# Fitting a nanobody to a bacterial addiction module antitoxin

Let's begin with the surface our nanobody covers. The target is a bacterial addiction module antitoxin, and the site spans its N-terminal strand and the helices that follow, where leucines lie among polar and charged side chains.

Here is the target: MYTLLAKPAVEKDLYSINPKDLPALNEKIKSLMTQPRQSHTEKLRGTDGYRLRVGKYRILYEIDDKSKTVTVCKVLHRKEAYR

And the starting nanobody: QVQLVESGGGLVQAGGSLRLSCAVSGRTFNVNAMGWFRQAPGKEREFVAGIDWRGGRTYVADSAKGRFTISRDNAKNSVYLQMDSLKPEDTALYYCAAGPLYAPALARLPESYDYWGQGTQVTVSS

The two are predicted to dock like this:
């Protein structure tokens, strides 16, 4: 089971998100404690980073298996990325 | 299993102060967020303050800013809520809560917390 951390940038990302979508994001982030590599997880090329889709959002995170830590790095909204 | 026990509630005059304590015990290695919530009769449960257990960062709800301070004492496995300049509208049952991840936007959600205390009553008289 992994420990969850979030980078400071995630604070801004989450504040801009529609509050109705926060519970689903929260549940998916918490699931990374037991399943850091899920069937729909995409490993980002050339990095130790991973991406997980939650509806209109993408959760970018890193896995450190030695320390058993998942660090959430960004939460992206498709409409914001469109601009 | 994590156990949370609140204490320090009571009756206080408006303008007074109280310090709530939350003793944390059990298997706490995945506790990374602590929070205080309150619920008055006939109202929804309301976020009051949260703290990053590991990093010490805090977040206080707008209704309590400047009046309430959340803090921790790792040696005693305890979290505190210092409540100053109390108002009658602060009257409520105050709950301590613990969860696996600290992020201020998520700290307001009761669903972020897996463990809850039984609550301690704060009553502020005019």
């Amino acid at each position: 089971m992994y420990t969850l951390l979030a980078k400071p940038a995630v604070e801004k990302d989450l504040y801009s998100i529609n509050p109705k979508d926060l519970p689903a994001l929260n549940e998916k982030i918490k699931s990374l404690m037991t399943q850091p590599r899920q069937s729909h997880t995409e490993k980002l090329r050339g990095t130790d980073g991973y991406r997980l889709r939650v509806g209109k959002y993408r959760i970018l995170y890193e896995i450190d298996d030695k320390s058993k830590t998942v660090t959430v790095c960004k939460v992206l909204h498709r409409k914001e990325a469109y601009r | 299993q994590v156990q949370l026990v609140e204490s320090g509630g009571g009756l206080v005059q408006a303008g007074g102060s109280l310090r709530l304590s939350c003793a944390v015990s059990g298997r706490t290695f995945n506790v990374n967020a602590m929070g205080w919530f309150r619920q008055a009769p006939g109202k929804e449960r309301e976020f009051v303050a949260g703290i990053d257990w590991r990093g010490g960062r805090t977040y206080v709800a707008d209704s309590a800013k400047g009046r309430f301070t959340i803090s921790r004492d790792n040696a005693k496995n305890s979290v505190y809520l210092q409540m100053d300049s109390l108002k009658p509208e602060d009257t409520a049952l105050y709950y301590c809560a613990a969860g696996p991840l600290y992020a201020p936007a998520l700290a307001r959600l009761p669903e972020s917390y897996d463990y809850w205390g039984q609550g301690t009553q704060v009553t502020v008289s005019s």

Every structure and outcome you will meet is computed by a model, and none is measured. Numbering runs sequentially along each chain, and residues are the nanobody's unless I assign them to the target. In each round, a script makes one or more swaps in the template, our best design so far.

## Y to F at position 102

Our first mutant is Y to F at position 102, and its predicted classification is affinity-reducing. Y102, in CDR3, only grazes target A6, and phenylalanine, lacking the hydroxyl, holds no lasting contact. So faint a contact hardly explains the loss. We keep tyrosine.

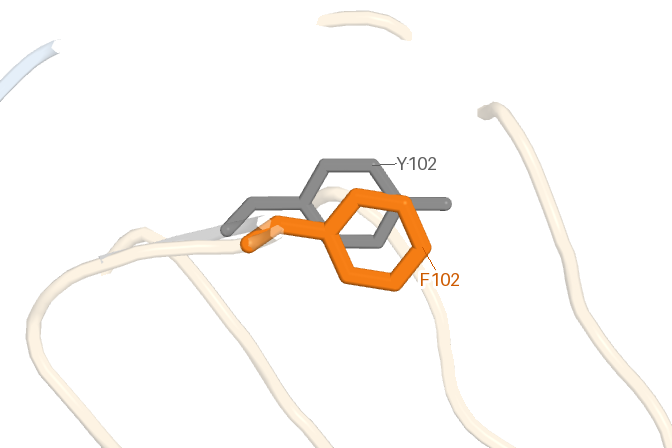
Y to F at position 102, with the old side chain gray and the new orange; target residues, blue in other close-ups, are too distant to appear. Each close-up shows one of several predicted models, with close polar atoms joined by dashes; only those that persist from model to model count as bonds in the text.

## R to K at position 57

We score R to K at position 57. Predicted verdict: neutral. This CDR2 swap keeps the positive charge but loses the salt bridge to target E11. Meanwhile, A105 gains a backbone hydrogen bond to that glutamate, which may compensate. The template stays.

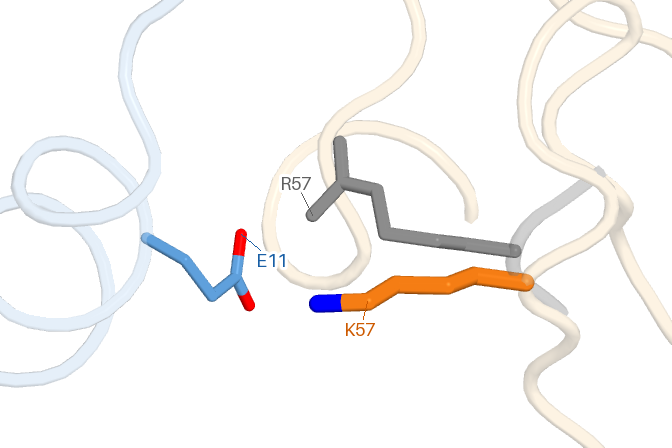
R to K at position 57, beside target E11.

## N to R at position 32, Y to F at 59, A to F at 105, S to D at 112

Together, these swaps likely disfavor complex formation. In the template, N32 and Y59 merely brush the target, A105 rests on target L14 and Y15, and S112 hydrogen-bonds to target N26. The model cannot place the variant reliably. Phenylalanine might crowd the helix at 105, but we cannot single out a swap, and we keep none.

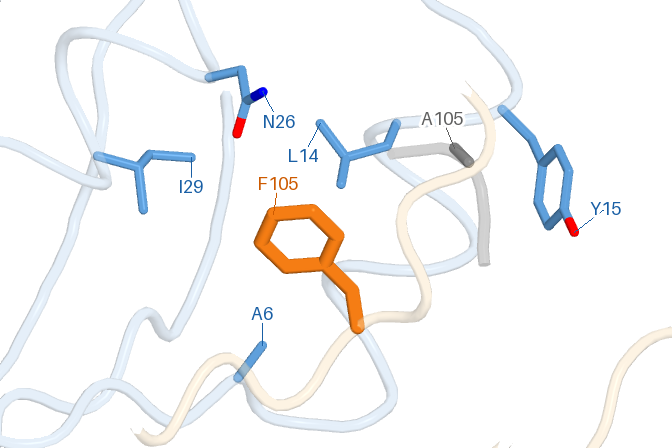
A to F at position 105, overlaid on the earlier pose, with target A6, L14, Y15, N26 and I29.

## P to R at position 104

The mutant is P to R at position 104; computed classification: affinity-enhancing. Proline lies against target E11 and Y15, whereas R104 makes a backbone hydrogen bond to that glutamate. Proline has no amide hydrogen to donate, so the gain may come from the backbone as much as the charge. Although A105 loses its packing on target Y15, this becomes our template.

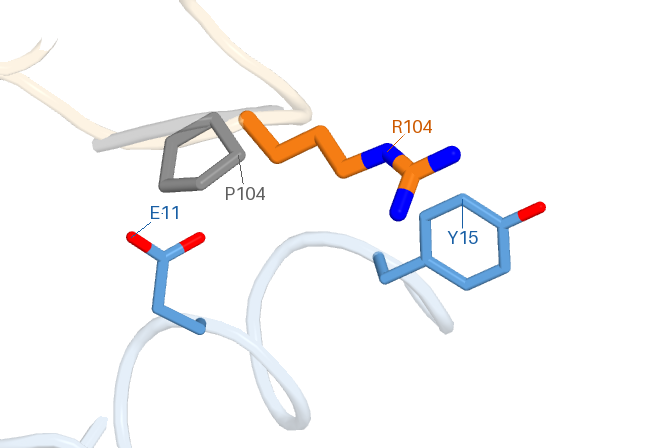
P to R at position 104, with target E11 and Y15.

## E to S at position 111

We score E to S at position 111, and the predicted verdict is neutral. Both residues make a backbone hydrogen bond to target K30, which plausibly explains why the side chain matters little here. We stay with glutamate.

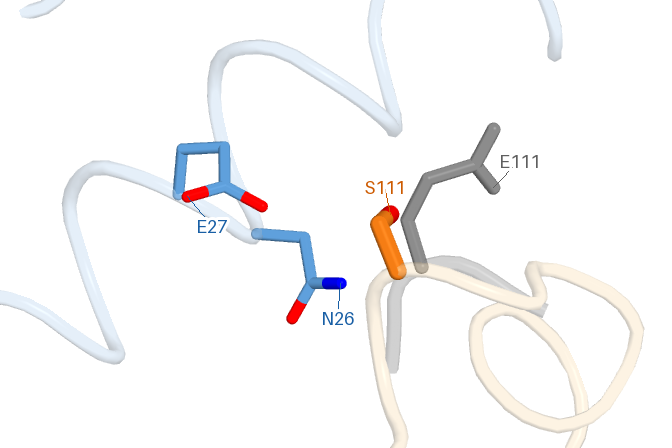
E to S at position 111, near target N26 and E27.

## L to N at position 106

L to N at position 106 likely disfavors complex formation, and strongly. Leucine nestles against target L14 and N26; with asparagine, no dependable binding arrangement emerges. A shorter, polar side chain probably cannot replace that hydrophobic packing. Leucine stays.

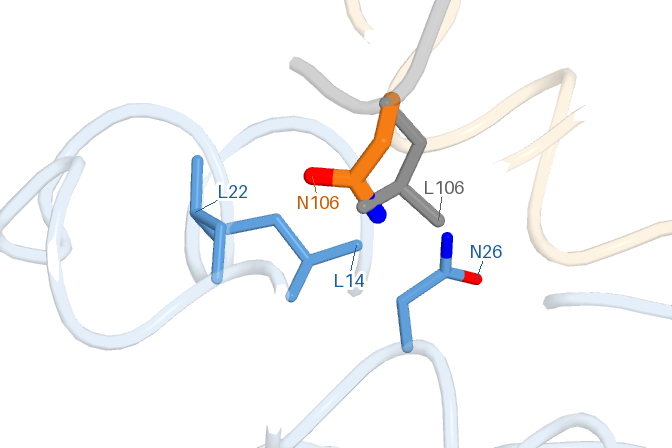
L to N at position 106, overlaid on the earlier pose, with target L14, L22 and N26.

## S to I at position 112

Next mutant: S to I at position 112, predicted to be sharply affinity-reducing. Serine hydrogen-bonds to target N26, while the variant's placement is uncertain. Isoleucine removes the hydroxyl and adds branched bulk, and either could spoil this polar contact. We retain serine.

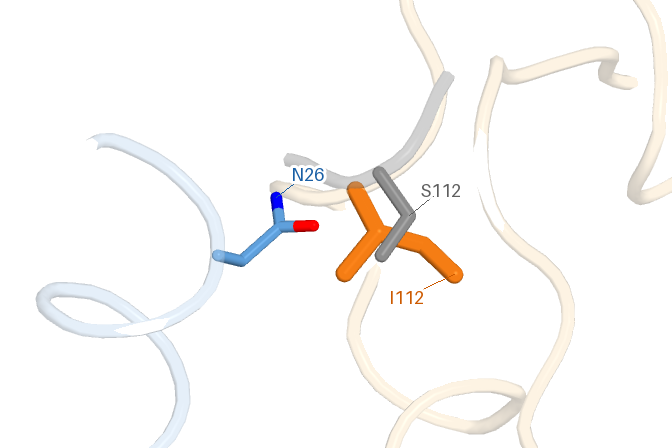
S to I at position 112, beside target N26.

## R to L at position 54

We score R to L at position 54. Computed verdict: a loss. From CDR2, arginine leans on target L5, but leucine finds no stable partner. Even beside a hydrophobic residue, reach seems to count for more than greasiness. Arginine remains.

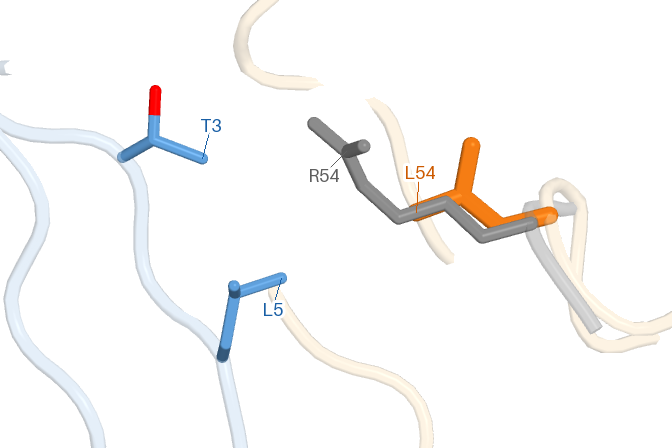
R to L at position 54, with target T3 and L5.

## L to N at position 109

L to N at position 109 likely disfavors complex formation by a wide margin. L109 meets target L22, leucine against leucine, and with asparagine the model no longer settles on a complex. An amide is presumably a poor cover for that nonpolar spot. The template holds.

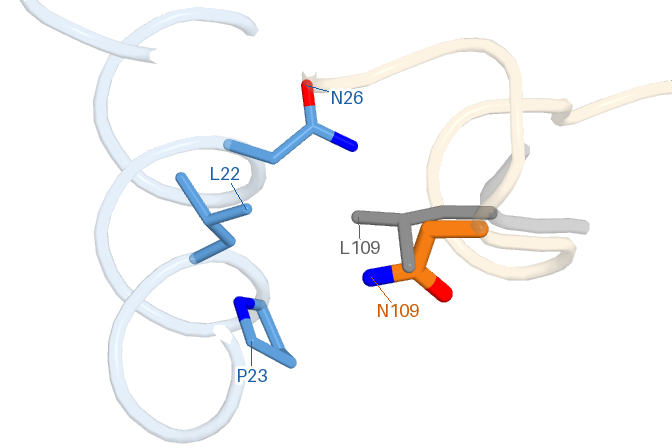
L to N at position 109, with target L22, P23 and N26.

## Y to Q at position 102, R to K at 104, L to E at 109, D to F at 114

This combined mutant is predicted to be strongly affinity-reducing. Beforehand, Y102 skims target E11, R104 bonds to it through the backbone, L109 covers target L22, and D114 forms a salt bridge with target K30. Afterward, we have no trustworthy placement. Charging a hydrophobic contact and removing a salt bridge are both plausible causes, but we cannot separate them. We discard the set.

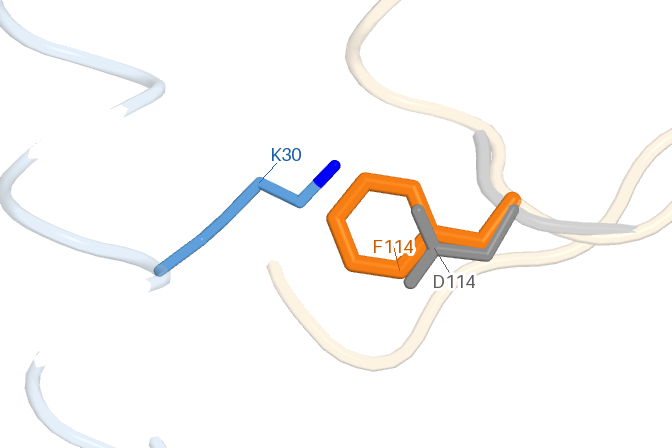
D to F at position 114, overlaid on the earlier pose, beside target K30.

## P to I at position 100

We score P to I at position 100. Predicted verdict: a large loss. Proline sits against target K30 and M33, and the isoleucine variant cannot be positioned with confidence. Both are nonpolar, so the ring's shape, or its restraint on CDR3, probably matters. Proline stays.

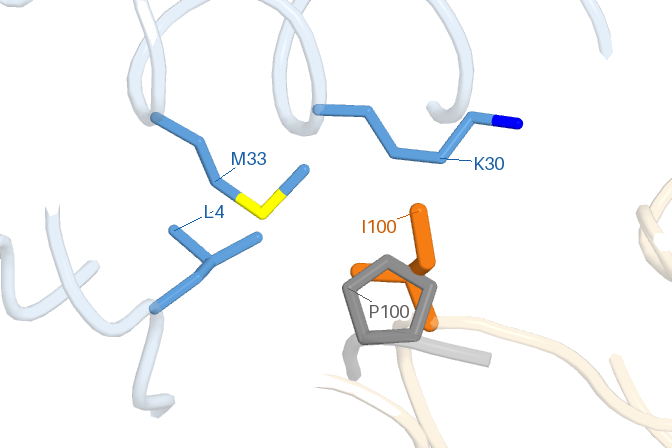
P to I at position 100, with target L4, K30 and M33.

## A to G at position 103

A to G at position 103 likely disfavors complex formation severely. Alanine only brushes target E11 and L14, yet glycine leaves the whole arrangement in doubt. Those light contacts do not explain so large an effect; perhaps glycine makes the loop too flexible. We pass on it.

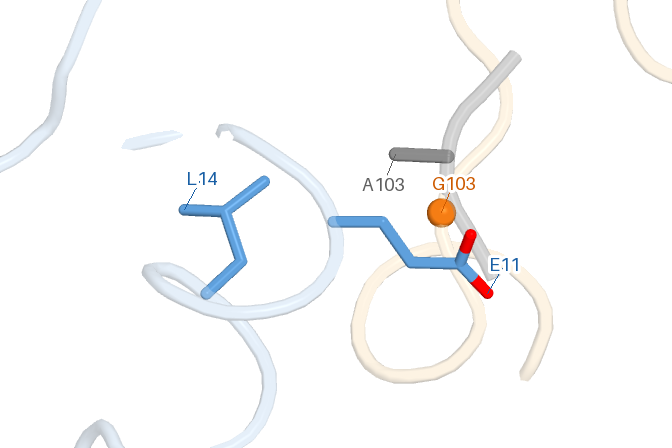
A to G at position 103, near target E11 and L14.

## L to Q at position 106

Our mutant is L to Q at position 106; modelled classification: strongly affinity-reducing. Leucine's fit against target L14 and N26 again gives way to an uncertain complex. Glutamine is longer than asparagine and also fares badly, suggesting that polarity is the trouble. We keep leucine.

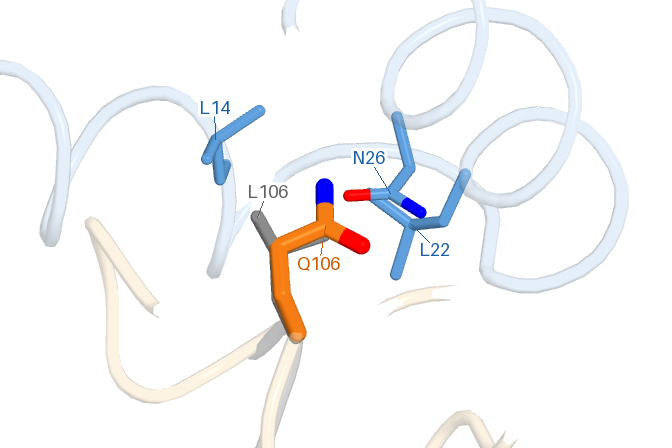
L to Q at position 106, with target L14, L22 and N26.

## R to P at position 54, L to I at 101, E to Q at 111, S to R at 112

We score these together, and the computed verdict is a heavy loss. In the template, R54 and L101 lie along the target's strand, while E111 and S112 hydrogen-bond to target K30 and N26, respectively. The variant finds no convincing fit. Earlier rounds make positions 54 and 112 suspects, though with different replacements. Nothing carries forward.

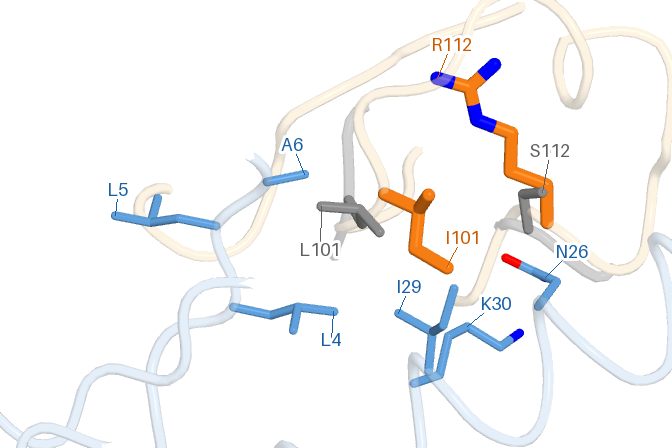
L to I at position 101 and S to R at 112, with target L4, L5, A6, N26, I29 and K30.

## F to S at position 29

F to S at position 29 likely favors complex formation. In CDR1, phenylalanine only grazes target T3, and serine has no persistent contact. Elsewhere, N30 gains packing on target M1, and Y102 takes over from L101 against target L4 and L5. Shedding an underused ring may let the loops resettle. This becomes the template.

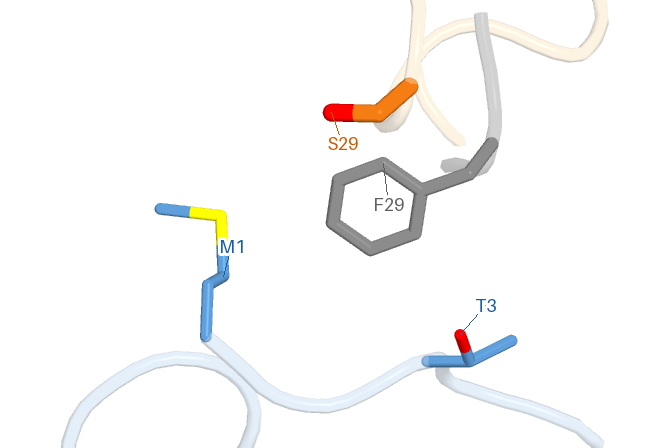
F to S at position 29, near target M1 and T3.

## N to D at position 32, D to S at 52, A to L at 103, E to S at 111

For this mutant, the predicted classification is affinity-enhancing. Positions 32 and 52 make no sustained target contact before or after. L103 presses against target V10 and E11, where alanine made only glancing contact. S111 gives up glutamate's packing on target P23 and E27, keeps the backbone bond to target K30, and adds a hydrogen bond to target N26.

Elsewhere, S29 hydrogen-bonds to target T3, and R54 bonds to the backbone of target L4 and rests on target L5. Y102 lets go of target L4, L5 and N26. Fuller packing at 103 is an appealing explanation, but no variant isolates it. All four swaps enter the template.

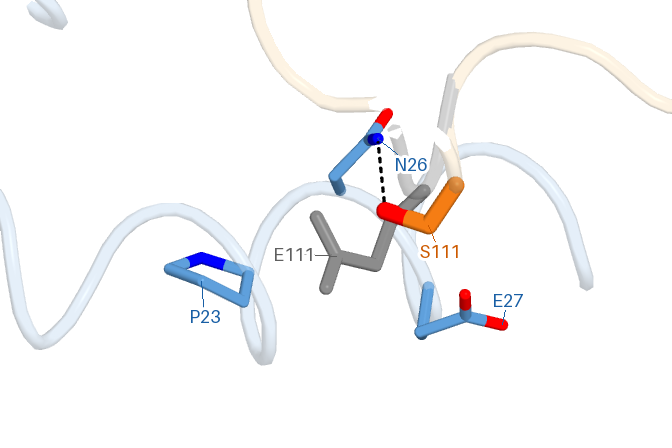
E to S at position 111, with target P23, N26 and E27.

## N to H at position 30, R to V at 54, L to F at 101, L to I at 109

We score this set. Predicted verdict: a large loss. H30 and F101 keep their predecessors' contacts and add target M1 and I29, respectively. However, V54 loses the target's strand, and I109 keeps target L22 but loses target P23. The hydrogen bonds from S29 to target T3 and R104 to target Y15 also vanish, as does L103's packing on target V10. These scattered losses apparently outweigh the additions, and the template stands.

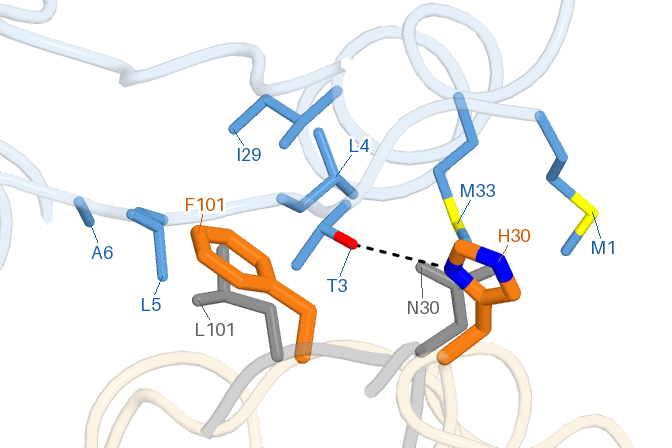
L to F at position 101 and N to H at 30, with target M1, T3, L4, L5, A6, I29 and M33.

## What this target wants

Our best design carries S29, D32, S52, L103, R104 and S111, and is predicted to bind far better than the start.

Here is its sequence: QVQLVESGGGLVQAGGSLRLSCAVSGRTSNVDAMGWFRQAPGKEREFVAGISWRGGRTYVADSAKGRFTISRDNAKNSVYLQMDSLKPEDTALYYCAAGPLYLRALARLPSSYDYWGQGTQVTVSS

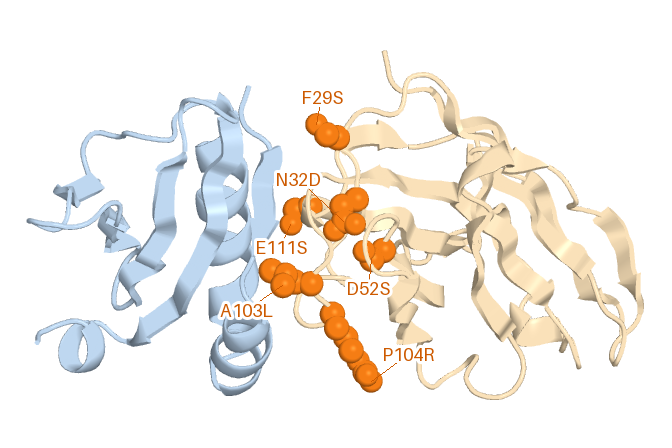
The final complex, with the target pale blue, the nanobody pale orange, and side chains that differ from the start as orange spheres.

The predictions favor an interface carried by CDR3, with a nonpolar core. L101 covers the target's strand, P100 reaches target L4, K30 and M33, and L103, A105, L106 and L109 lie against the helices. Single swaps most clearly support proline at 100 and leucine at 106 and 109.

Around that core, they favor polar partners: backbone hydrogen bonds from R104 and A105 to target E11, small hydroxyl side chains at 111 and 112 for target N26, and an acid at 114 for target K30. Along the strand, S29 and N30 meet target T3, and the long R54 reaches target L4 and L5.

They argue against polar replacements at 106 or 109, isoleucine at 100 or 112, glycine at 103, proline at 104, phenylalanine at 29 or 102, and shorter nonpolar side chains at 54.